The target is a bacterial iron-sulfur cluster assembly protein.

Target sequence: MFDPNKPIVTLTDKAALHVQSLMNKAESDVIGLRVGIKTTGCSGMQYDVQFATEQKPFEDKVEEKGVTLFIDPTAVMFLIGSEMDWQEDKFAARFVFNNPNEIARCGCGESFSVAS

Starting nanobody, numbered sequentially along the chain: QVQLQESGGGLVQAGGSLRLSCTTSGFLSSGSVMSWFRQAPGEEREFVGAILVFGGYTQYADSVKGRFTISRDNAKNTFYLQMNSLKTEDTAVYYCARLEFITLSEGYLVWGQGTQVTVSS

Predicted complex (target, then binder):
């Protein structure tokens, strides 16, 4: 059954922890993070994260696990149904979005394609 | 200049317990994150768990959830990994790490030297 109350992006507990880490470092006028998409040279798209001091028109708001995200409307079609996670390896740590419609991933780990 | 030092590793029998310590230099800010990783011979380094220093949020890998607990000494720059119900699969070098953000979406971990944990059957 369709659940219209389901967030367009979900977060793992690990991602929520790292969003909170950023919010604890942020200036007092920051109310959440803005998530968008930008084009990369590695055959796909890369998410873009910025501090948000206000909700902009037409942004979706996700309030989950004690954190607030504002989803840029131009990014919604690429992020809907995704799970935001925090991925760490020996040399790098970053937010990633796990999209169930993804059928390919660039070797850099941040690019993806949507299945047809 | 952040420096990390693990201690408390050793040999323990399966089913046993062990407590690792990590001491970090420098100030811990309200947004600081401390984490534990492990690496068995021939394997990739694996996330074990993390703690947000202020606020008390913790997160654990599924393979250790319910058996391992990360905690902080209230007065110190010292973090602990309490490992219970140990299995031979837990044998690894354990690393303490501190997250440093470069941008809002990415960063790097500063690593300790590691401490060996060996779980015998």
């Amino acid at each position: 059954m369709f659940d219209p109350n389901k967030p367009i992006v979900t977060l793992t507990d690990k991602a929520a922890l790292h969003v909170q880490s950023l919010m604890n470092k942020a200036e007092s006028d920051v109310i959440g993070l803005r998530v968008g998409i930008k084009t990369t040279g590695c055959s796909g798209m890369q998410y873009d994260v910025q501090f948000a001091t206000e909700q902009k028109p037409f942004e979706d708001k996700v309030e989950e696990k004690g954190v607030t995200l504002f989803i840029d409307p131009t990014a919604v079609m690429f992020l809907i149904g995704s799970e935001m996670d925090w991925q760490e390896d020996k040399f790098a740590a970053r937010f990633v979005f796990n999209n169930p419609n993804e059928i390919a991933r660039c070797g850099c780990g941040e690019s993806f394609s949507v299945a047809s | 200049q952040v420096q990390l030092q693990e201690s408390g590793g050793g040999l323990v029998q399966a089913g046993g317990s062990l407590r690792l310590s990590c001491t970090t230099s420098g100030f811990l800010s309200s947004g600081s994150v401390m984490s534990w990783f492990r690496q068995a011979p021939g394997e990739e380094r694996e996330f074990v768990g993390a703690i947000l220093v202020f606020g008390g949020y913790t997160q654990y890998a599924d393979s250790v959830k319910g058996r391992f607990t990360i905690s902080r000494d209230n007065a110190k720059n010292t973090f602990y990994l309490q490992m219970n119900s140990l299995k031979t699969e837990d044998t690894a070098v354990y690393y303490c790490a501190r997250l440093e953000f470069i941008t809002l979406s990415e960063g790097y971990l500063v690593w300790g030297q590691g401490t060996q944990v060996t779980v015998s059957s």

All structures and outcomes here are computed predictions about the binding interface, not measurements.

Problem: In terms of binding, is changing the binder's Gly107 to Ser an improvement or a regression over the starting design, our first reference?

Solution: A large predicted regression. Gly107, in the CDR3 loop, makes a backbone-to-backbone hydrogen bond with the target's Ala93, and with serine the binder has no reliable modelled pose. Glycine takes up little room and allows backbone angles that other residues resist, and either property may matter here.

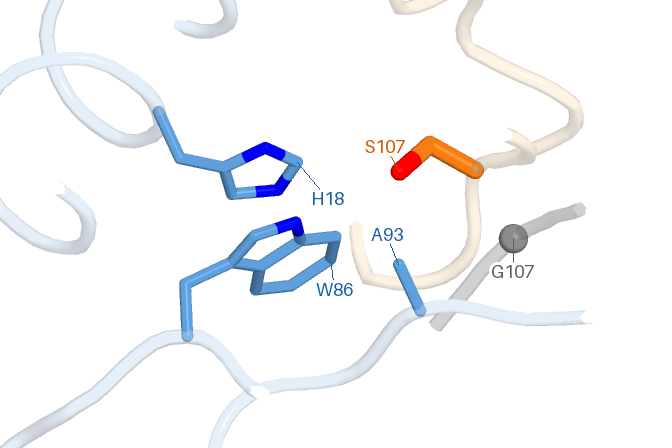
Gly107 to Ser, with the old residue in gray, the new side chain in orange and the target's His18, Trp86 and Ala93 in blue. Dashes in these pictures mark polar contacts in a single prediction; the text goes by what most predictions agree on, which may be fewer bonds.

Problem: Is combining Leu104 to Arg with Gly107 to Ala deleterious to binding of the target?

Solution: Yes, it is predicted to be severely deleterious. In the reference, CDR3's Leu104 nestles against the target's Leu22, Val49, Gln50 and Phe51, but this variant cannot be placed with confidence. Arginine would bring a charge to a mostly oily patch, while alanine could crowd the backbone pairing with target Ala93. Either edit could be responsible.

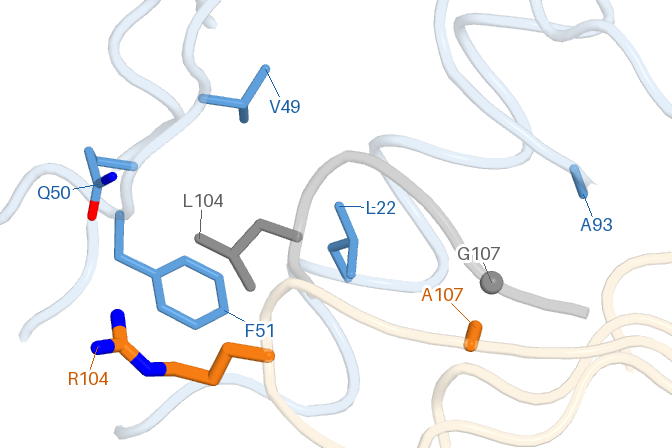
Leu104 to Arg and Gly107 to Ala, laid onto the reference pose beside target Leu22, Val49, Gln50, Phe51 and Ala93.

Problem: Is the Leu109 to His variant worth pursuing for binding?

Solution: Yes, it is predicted to bind better. Leu109, in CDR3, rests against the target's Glu88 but offers its carboxylate no polar partner. Histidine keeps that contact and adds a hydrogen bond to the glutamate, which probably explains the gain. This variant becomes the reference.

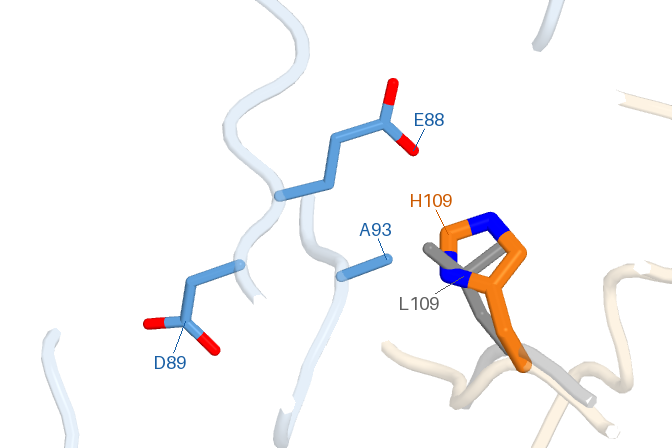
Leu109 to His, near target Glu88, Asp89 and Ala93.

Problem: Thinking about Leu104 to Phe for the binder: is it worth it?

Solution: Probably not; binding is predicted to fall sharply. Where leucine touches the target's Leu22, Val49, Gln50 and Phe51, phenylalanine leaves the whole binding pose uncertain. Both side chains are hydrophobic, so shape seems to matter: a broad, rigid ring may not settle where a branched leucine does.

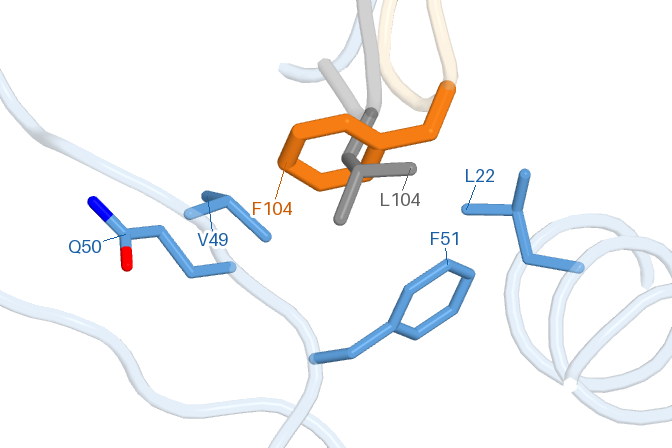
Leu104 to Phe, with target Leu22, Val49, Gln50 and Phe51.

Problem: Is the Val33 to Ile variant an improvement or a regression over the reference?

Solution: A regression in predicted binding. Val33, in CDR1, packs against Leu17 on the target's helix. Isoleucine, one carbon larger, keeps that contact and also reaches target His18 and Ser21. The longer contact list doesn't explain the loss, though the extra bulk may crowd the helix.

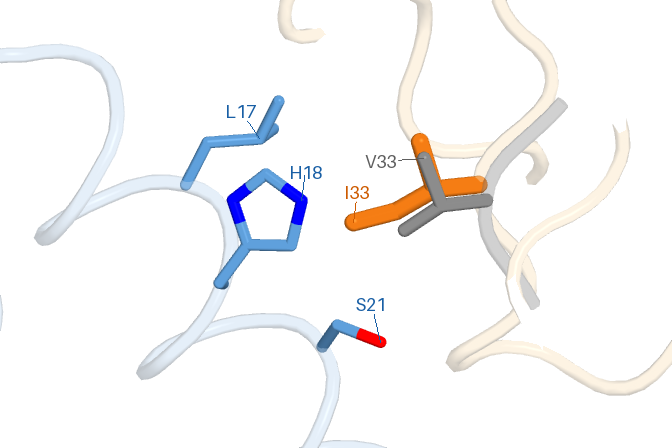
Val33 to Ile, beside target Leu17, His18 and Ser21.

Problem: Is pairing Gly31 to Arg with Tyr57 to Val deleterious to binding?

Solution: Yes, strongly so in the prediction. In the reference, the backbone of Gly31 in CDR1 hydrogen-bonds to the target's Ser21, and Tyr57 in CDR2 leans on target Leu17. The variant yields no trustworthy pose. A long, charged arginine may be hard to fit beside the helix, and valine removes an aromatic surface, but the two effects can't be separated.

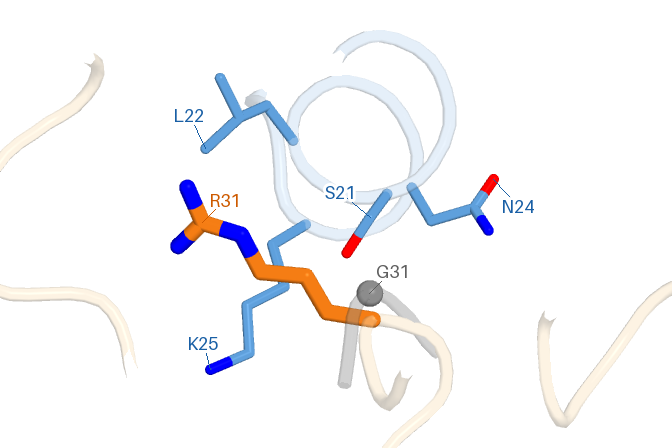
Gly31 to Arg, with target Ser21, Leu22, Asn24 and Lys25.

Problem: Is the Gly31 to Pro variant worth pursuing?

Solution: No, it is expected to bind far worse. Pro31 loses the backbone hydrogen bond to target Ser21 and makes no consistent contact in its place. Its neighbour Ser30 also loses its hydrogen bonds to target Asn24, although the binder's Leu99 picks up a contact with target His18. Proline restricts the backbone and has no amide hydrogen, so it plausibly reshapes this stretch of CDR1.

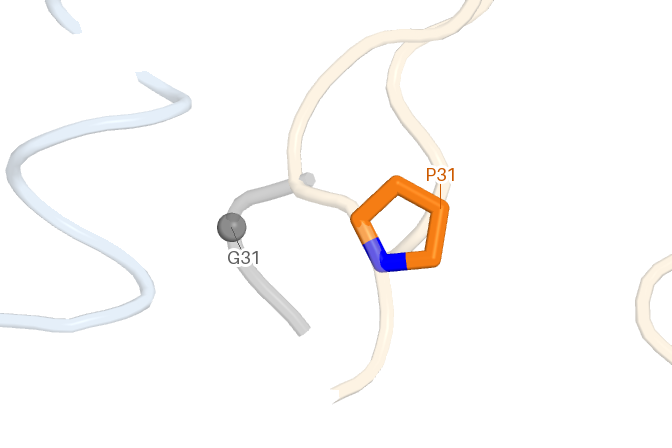
Gly31 to Pro, with the reference binder laid onto the variant's pose.

Problem: What about Gly31 to Tyr together with Leu99 to Phe: is it worth it?

Solution: Probably not; binding is predicted to fall. Tyr31 keeps the backbone bond to target Ser21 and lies against Ser21, Asn24 and Lys25. In CDR3, Phe99 keeps leucine's contact with target Trp86 and adds His18 and Ala93. Elsewhere, however, Ser30 loses its bond to the backbone of target Asn24, and Leu104 parts from target Leu22. The new rings may gain their contacts by disturbing the existing fit.

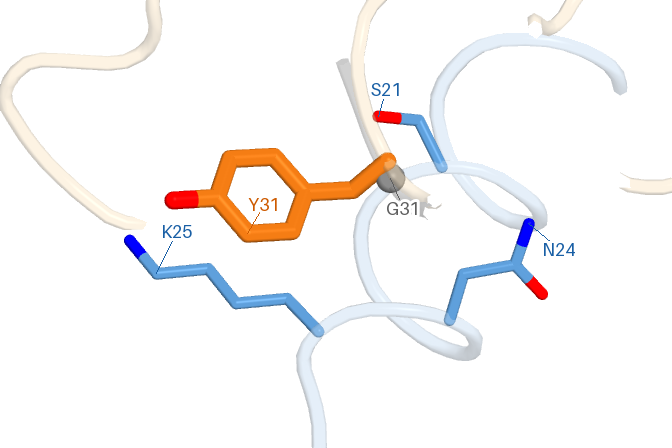
Gly31 to Tyr, beside target Ser21, Asn24 and Lys25.

Problem: In terms of binding, is Leu104 to Trp an improvement or a regression?

Solution: A large regression, as modelled. Tryptophan still touches the target's Val49 and reaches Phe95, but gives up leucine's contacts with Leu22, Gln50 and Phe51. The binder's adjacent Ser105 also loses touch with target Val49. As with phenylalanine, the ring system appears to be the wrong shape for this patch.

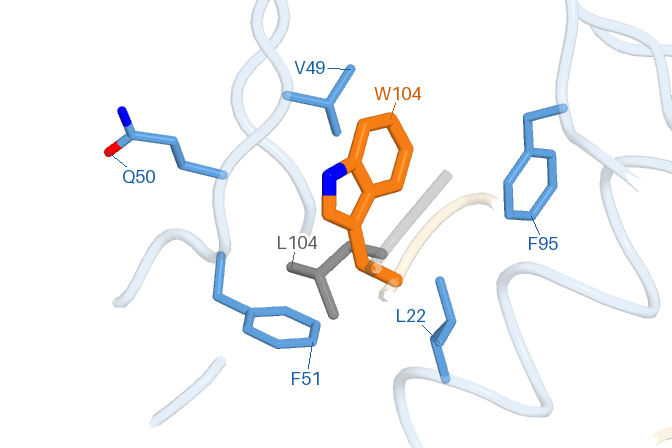
Leu104 to Trp, with target Leu22, Val49, Gln50, Phe51 and Phe95.

Problem: Is Gly31 to Leu deleterious to binding of the target?

Solution: Yes, predicted binding suffers badly. Glycine holds its backbone close enough to bond with target Ser21, whereas the leucine variant finds no dependable pose. Leucine has neither arginine's charge nor proline's constrained backbone, which suggests that simply adding a sizeable side chain here is costly.

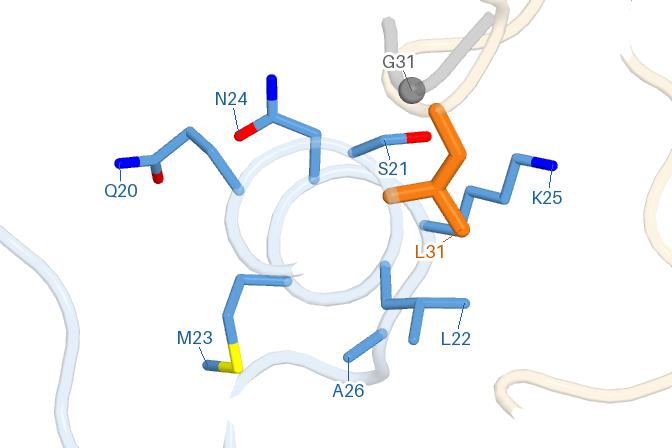
Gly31 to Leu, laid onto the reference pose along the target's stretch from Gln20 to Ala26.

Problem: Is Gly31 to Tyr, on its own, worth pursuing for binding?

Solution: No, it is predicted to bind far worse. The reference's bond from Gly31 to target Ser21 gives way to a complex too uncertain to interpret. The same edit did less harm alongside Leu99 to Phe, so Phe99 seems to have softened the damage, though that doesn't show it would help alone.

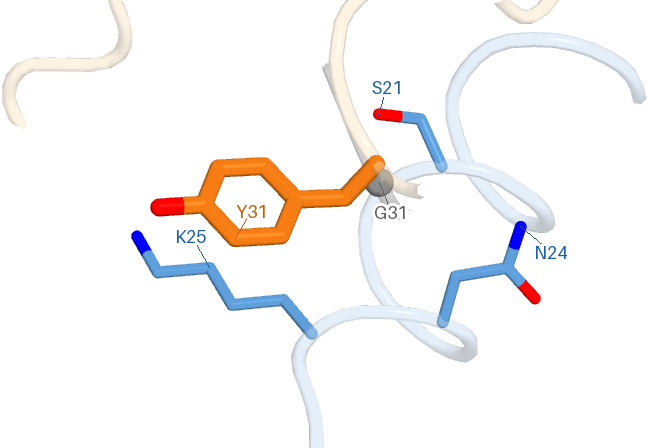
Gly31 to Tyr, shown with target Ser21, Asn24 and Lys25.

Problem: Thinking about Leu104 to Met plus Gly107 to Leu: is it worth it?

Solution: Probably not; a steep drop in binding is predicted. These positions normally supply the packing around target Val49 and the backbone bond to target Ala93, and with both changed no convincing pose emerges. Methionine is usually a mild substitute for leucine. Since serine alone was very costly at 107, Leu107 is the likelier cause, but neither edit is tested separately.

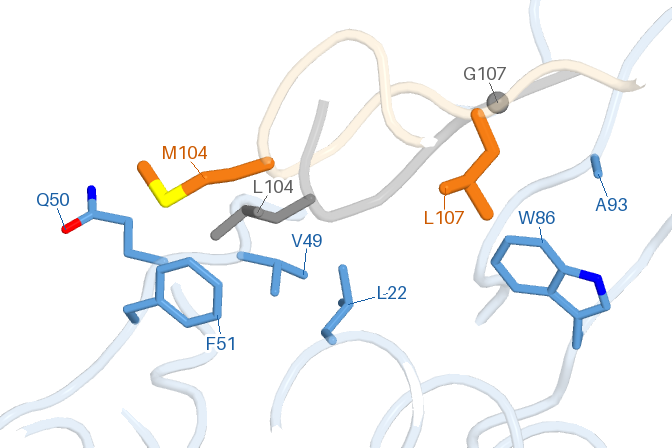
Leu104 to Met and Gly107 to Leu, laid onto the reference pose with target Leu22, Val49, Gln50, Phe51, Trp86 and Ala93.

Problem: Is the Phe101 to Tyr variant an improvement or a regression over the reference?

Solution: A large improvement in predicted binding. Phe101, in CDR3, sits against the target's Leu22 and Trp86. Tyrosine preserves both contacts, adds one with target Lys25, and hydrogen-bonds to target Ser21 and the backbone of His18. The site seems to suit an aromatic ring with a polar tip, which can engage the helix without sacrificing packing. This variant, carrying His109 and Tyr101, becomes the reference.

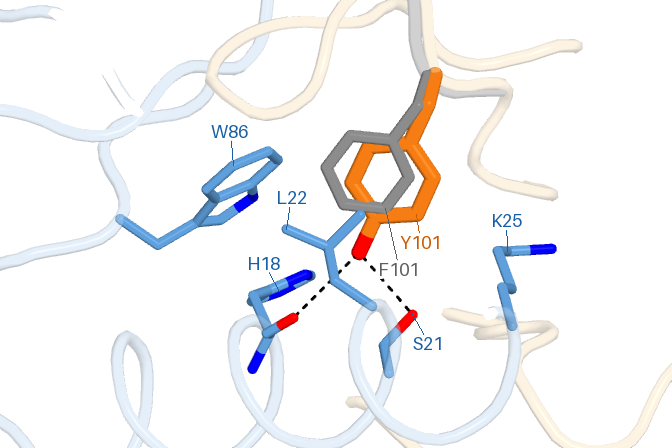
Phe101 to Tyr, among target His18, Ser21, Leu22, Lys25 and Trp86.

Problem: Is Ser30 to Ile deleterious to binding?

Solution: No, it is predicted to be about neutral. Ser30, in CDR1, bonds to target Asn24 through both its backbone and its hydroxyl. Isoleucine keeps the backbone bond and replaces the other with packing against the same residue, apparently an even trade. The reference keeps Ser30.

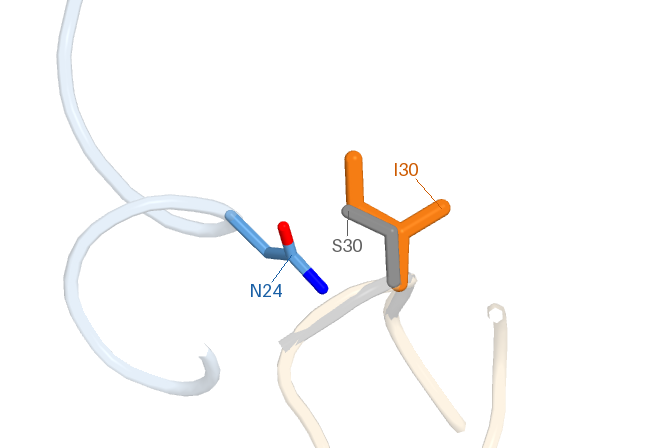
Ser30 to Ile, next to target Asn24.

Problem: Is the variant with Phe54 to Gly and Glu106 to Ser worth pursuing?

Solution: Yes, it is expected to bind better. Phe54, in CDR2, only grazes target Asn24, whereas Gly54 makes a backbone hydrogen bond to it. In CDR3, Glu106 lies against target Arg94, while Ser106 just brushes Ala93 and Arg94. The binder's Ser30 also loses its bond to the backbone of target Asn24. Glycine may let CDR2 approach the helix more comfortably, but the gain can only be assigned to the pair. Both edits join the reference.

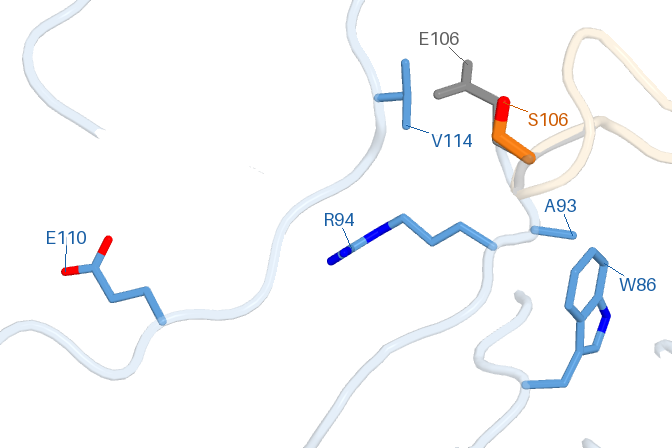
Glu106 to Ser, with target Trp86, Ala93, Arg94, Glu110 and Val114.

Problem: How about Gly31 to Thr with Tyr108 to Leu: is it worth it?

Solution: Probably not; binding is predicted to fall a long way. Thr31 retains the backbone bond to target Ser21 and touches Asn24 and Lys25. In CDR3, Leu108 meets target Ala92, where tyrosine only skimmed Phe91. The binder's Val33 and Tyr101 gain contacts on the helix too. Yet Leu104 loses target Leu22, and His109 loses its hydrogen bond to target Glu88. Those losses may outweigh the additions, and the result fits the earlier trouble at position 31, although Leu108 could contribute.

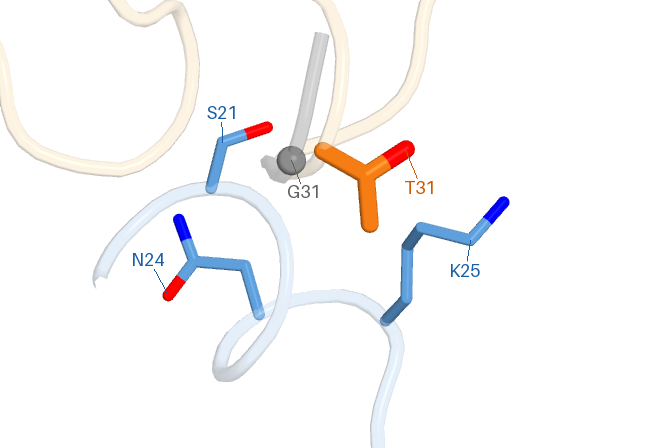
Gly31 to Thr, beside target Ser21, Asn24 and Lys25.

Problem: In terms of binding, is Tyr57 to Val with Leu104 to Phe an improvement or a regression?

Solution: A predicted regression. Tyr57 touches target Gln20 in the current reference, and valine touches Leu17 instead. Phe104 keeps the target's Val49 and Gln50 but loses Leu22 and Phe51, while the binder's Ser106 gains a contact with target Arg94. Poorer coverage of the hydrophobic patch is consistent with the other aromatic edits at 104, though the share due to Val57 is unknown.

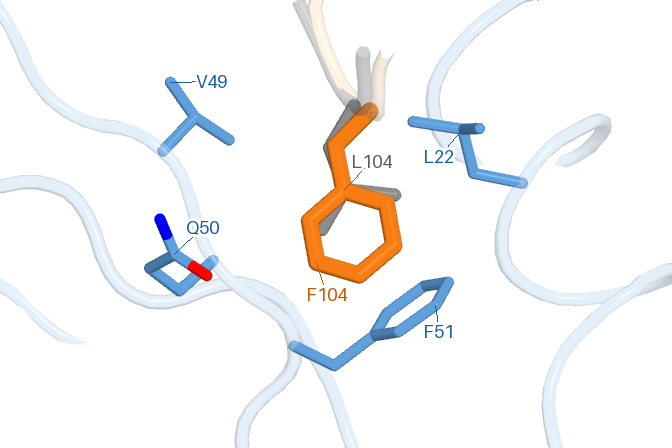
Leu104 to Phe, near target Leu22, Val49, Gln50 and Phe51.

The best design overall carries Phe54 to Gly, Phe101 to Tyr, Glu106 to Ser and Leu109 to His. It is predicted to bind far better than the start, and its interface is modelled with confidence.

Final sequence: QVQLQESGGGLVQAGGSLRLSCTTSGFLSSGSVMSWFRQAPGEEREFVGAILVGGGYTQYADSVKGRFTISRDNAKNTFYLQMNSLKTEDTAVYYCARLEYITLSSGYHVWGQGTQVTVSS

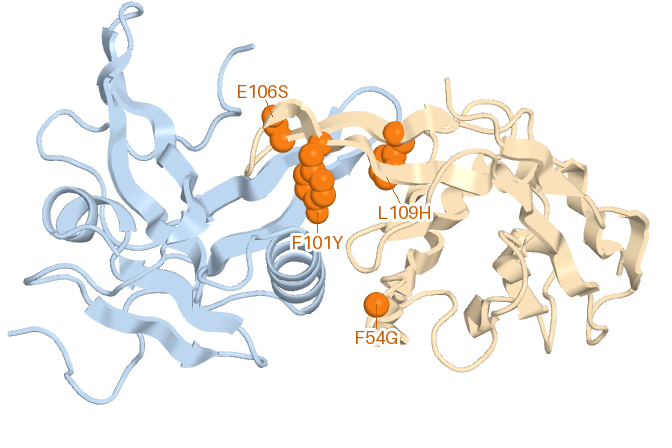
The whole final complex, with the target in pale blue, the binder in pale orange and the side chains that differ from the start as orange spheres.

The predictions favor a binder that grips both the target's helix and its neighbouring strands, with CDR3 spanning the two. Position 101 does best with tyrosine, whose ring covers target Leu22 and Trp86 while its hydroxyl bonds to Ser21. Position 104 prefers a branched, hydrophobic leucine against target Leu22, Val49, Gln50 and Phe51, and position 109 benefits from a histidine that can bond to target Glu88. The binder's Ser105 and Gly107 pair backbone to backbone with target Phe95 and Ala93, while framework residues including Phe37, Phe47 and Trp111 cover the area around target Glu88 and Lys90.

Along the helix, the predictions favor small binder residues: Gly31 for its close approach to target Ser21, Val33 against target Leu17, and Gly54, tested only together with Ser106, at target Asn24. Position 30 accepts serine or isoleucine. What to avoid is replacing Gly31 or Gly107, enlarging Val33, or putting an aromatic ring, and probably a charge, at 104. Extra bulk often adds contacts here while lowering predicted binding, whereas each improved variant adds a hydrogen bond and leaves the central hydrophobic packing intact.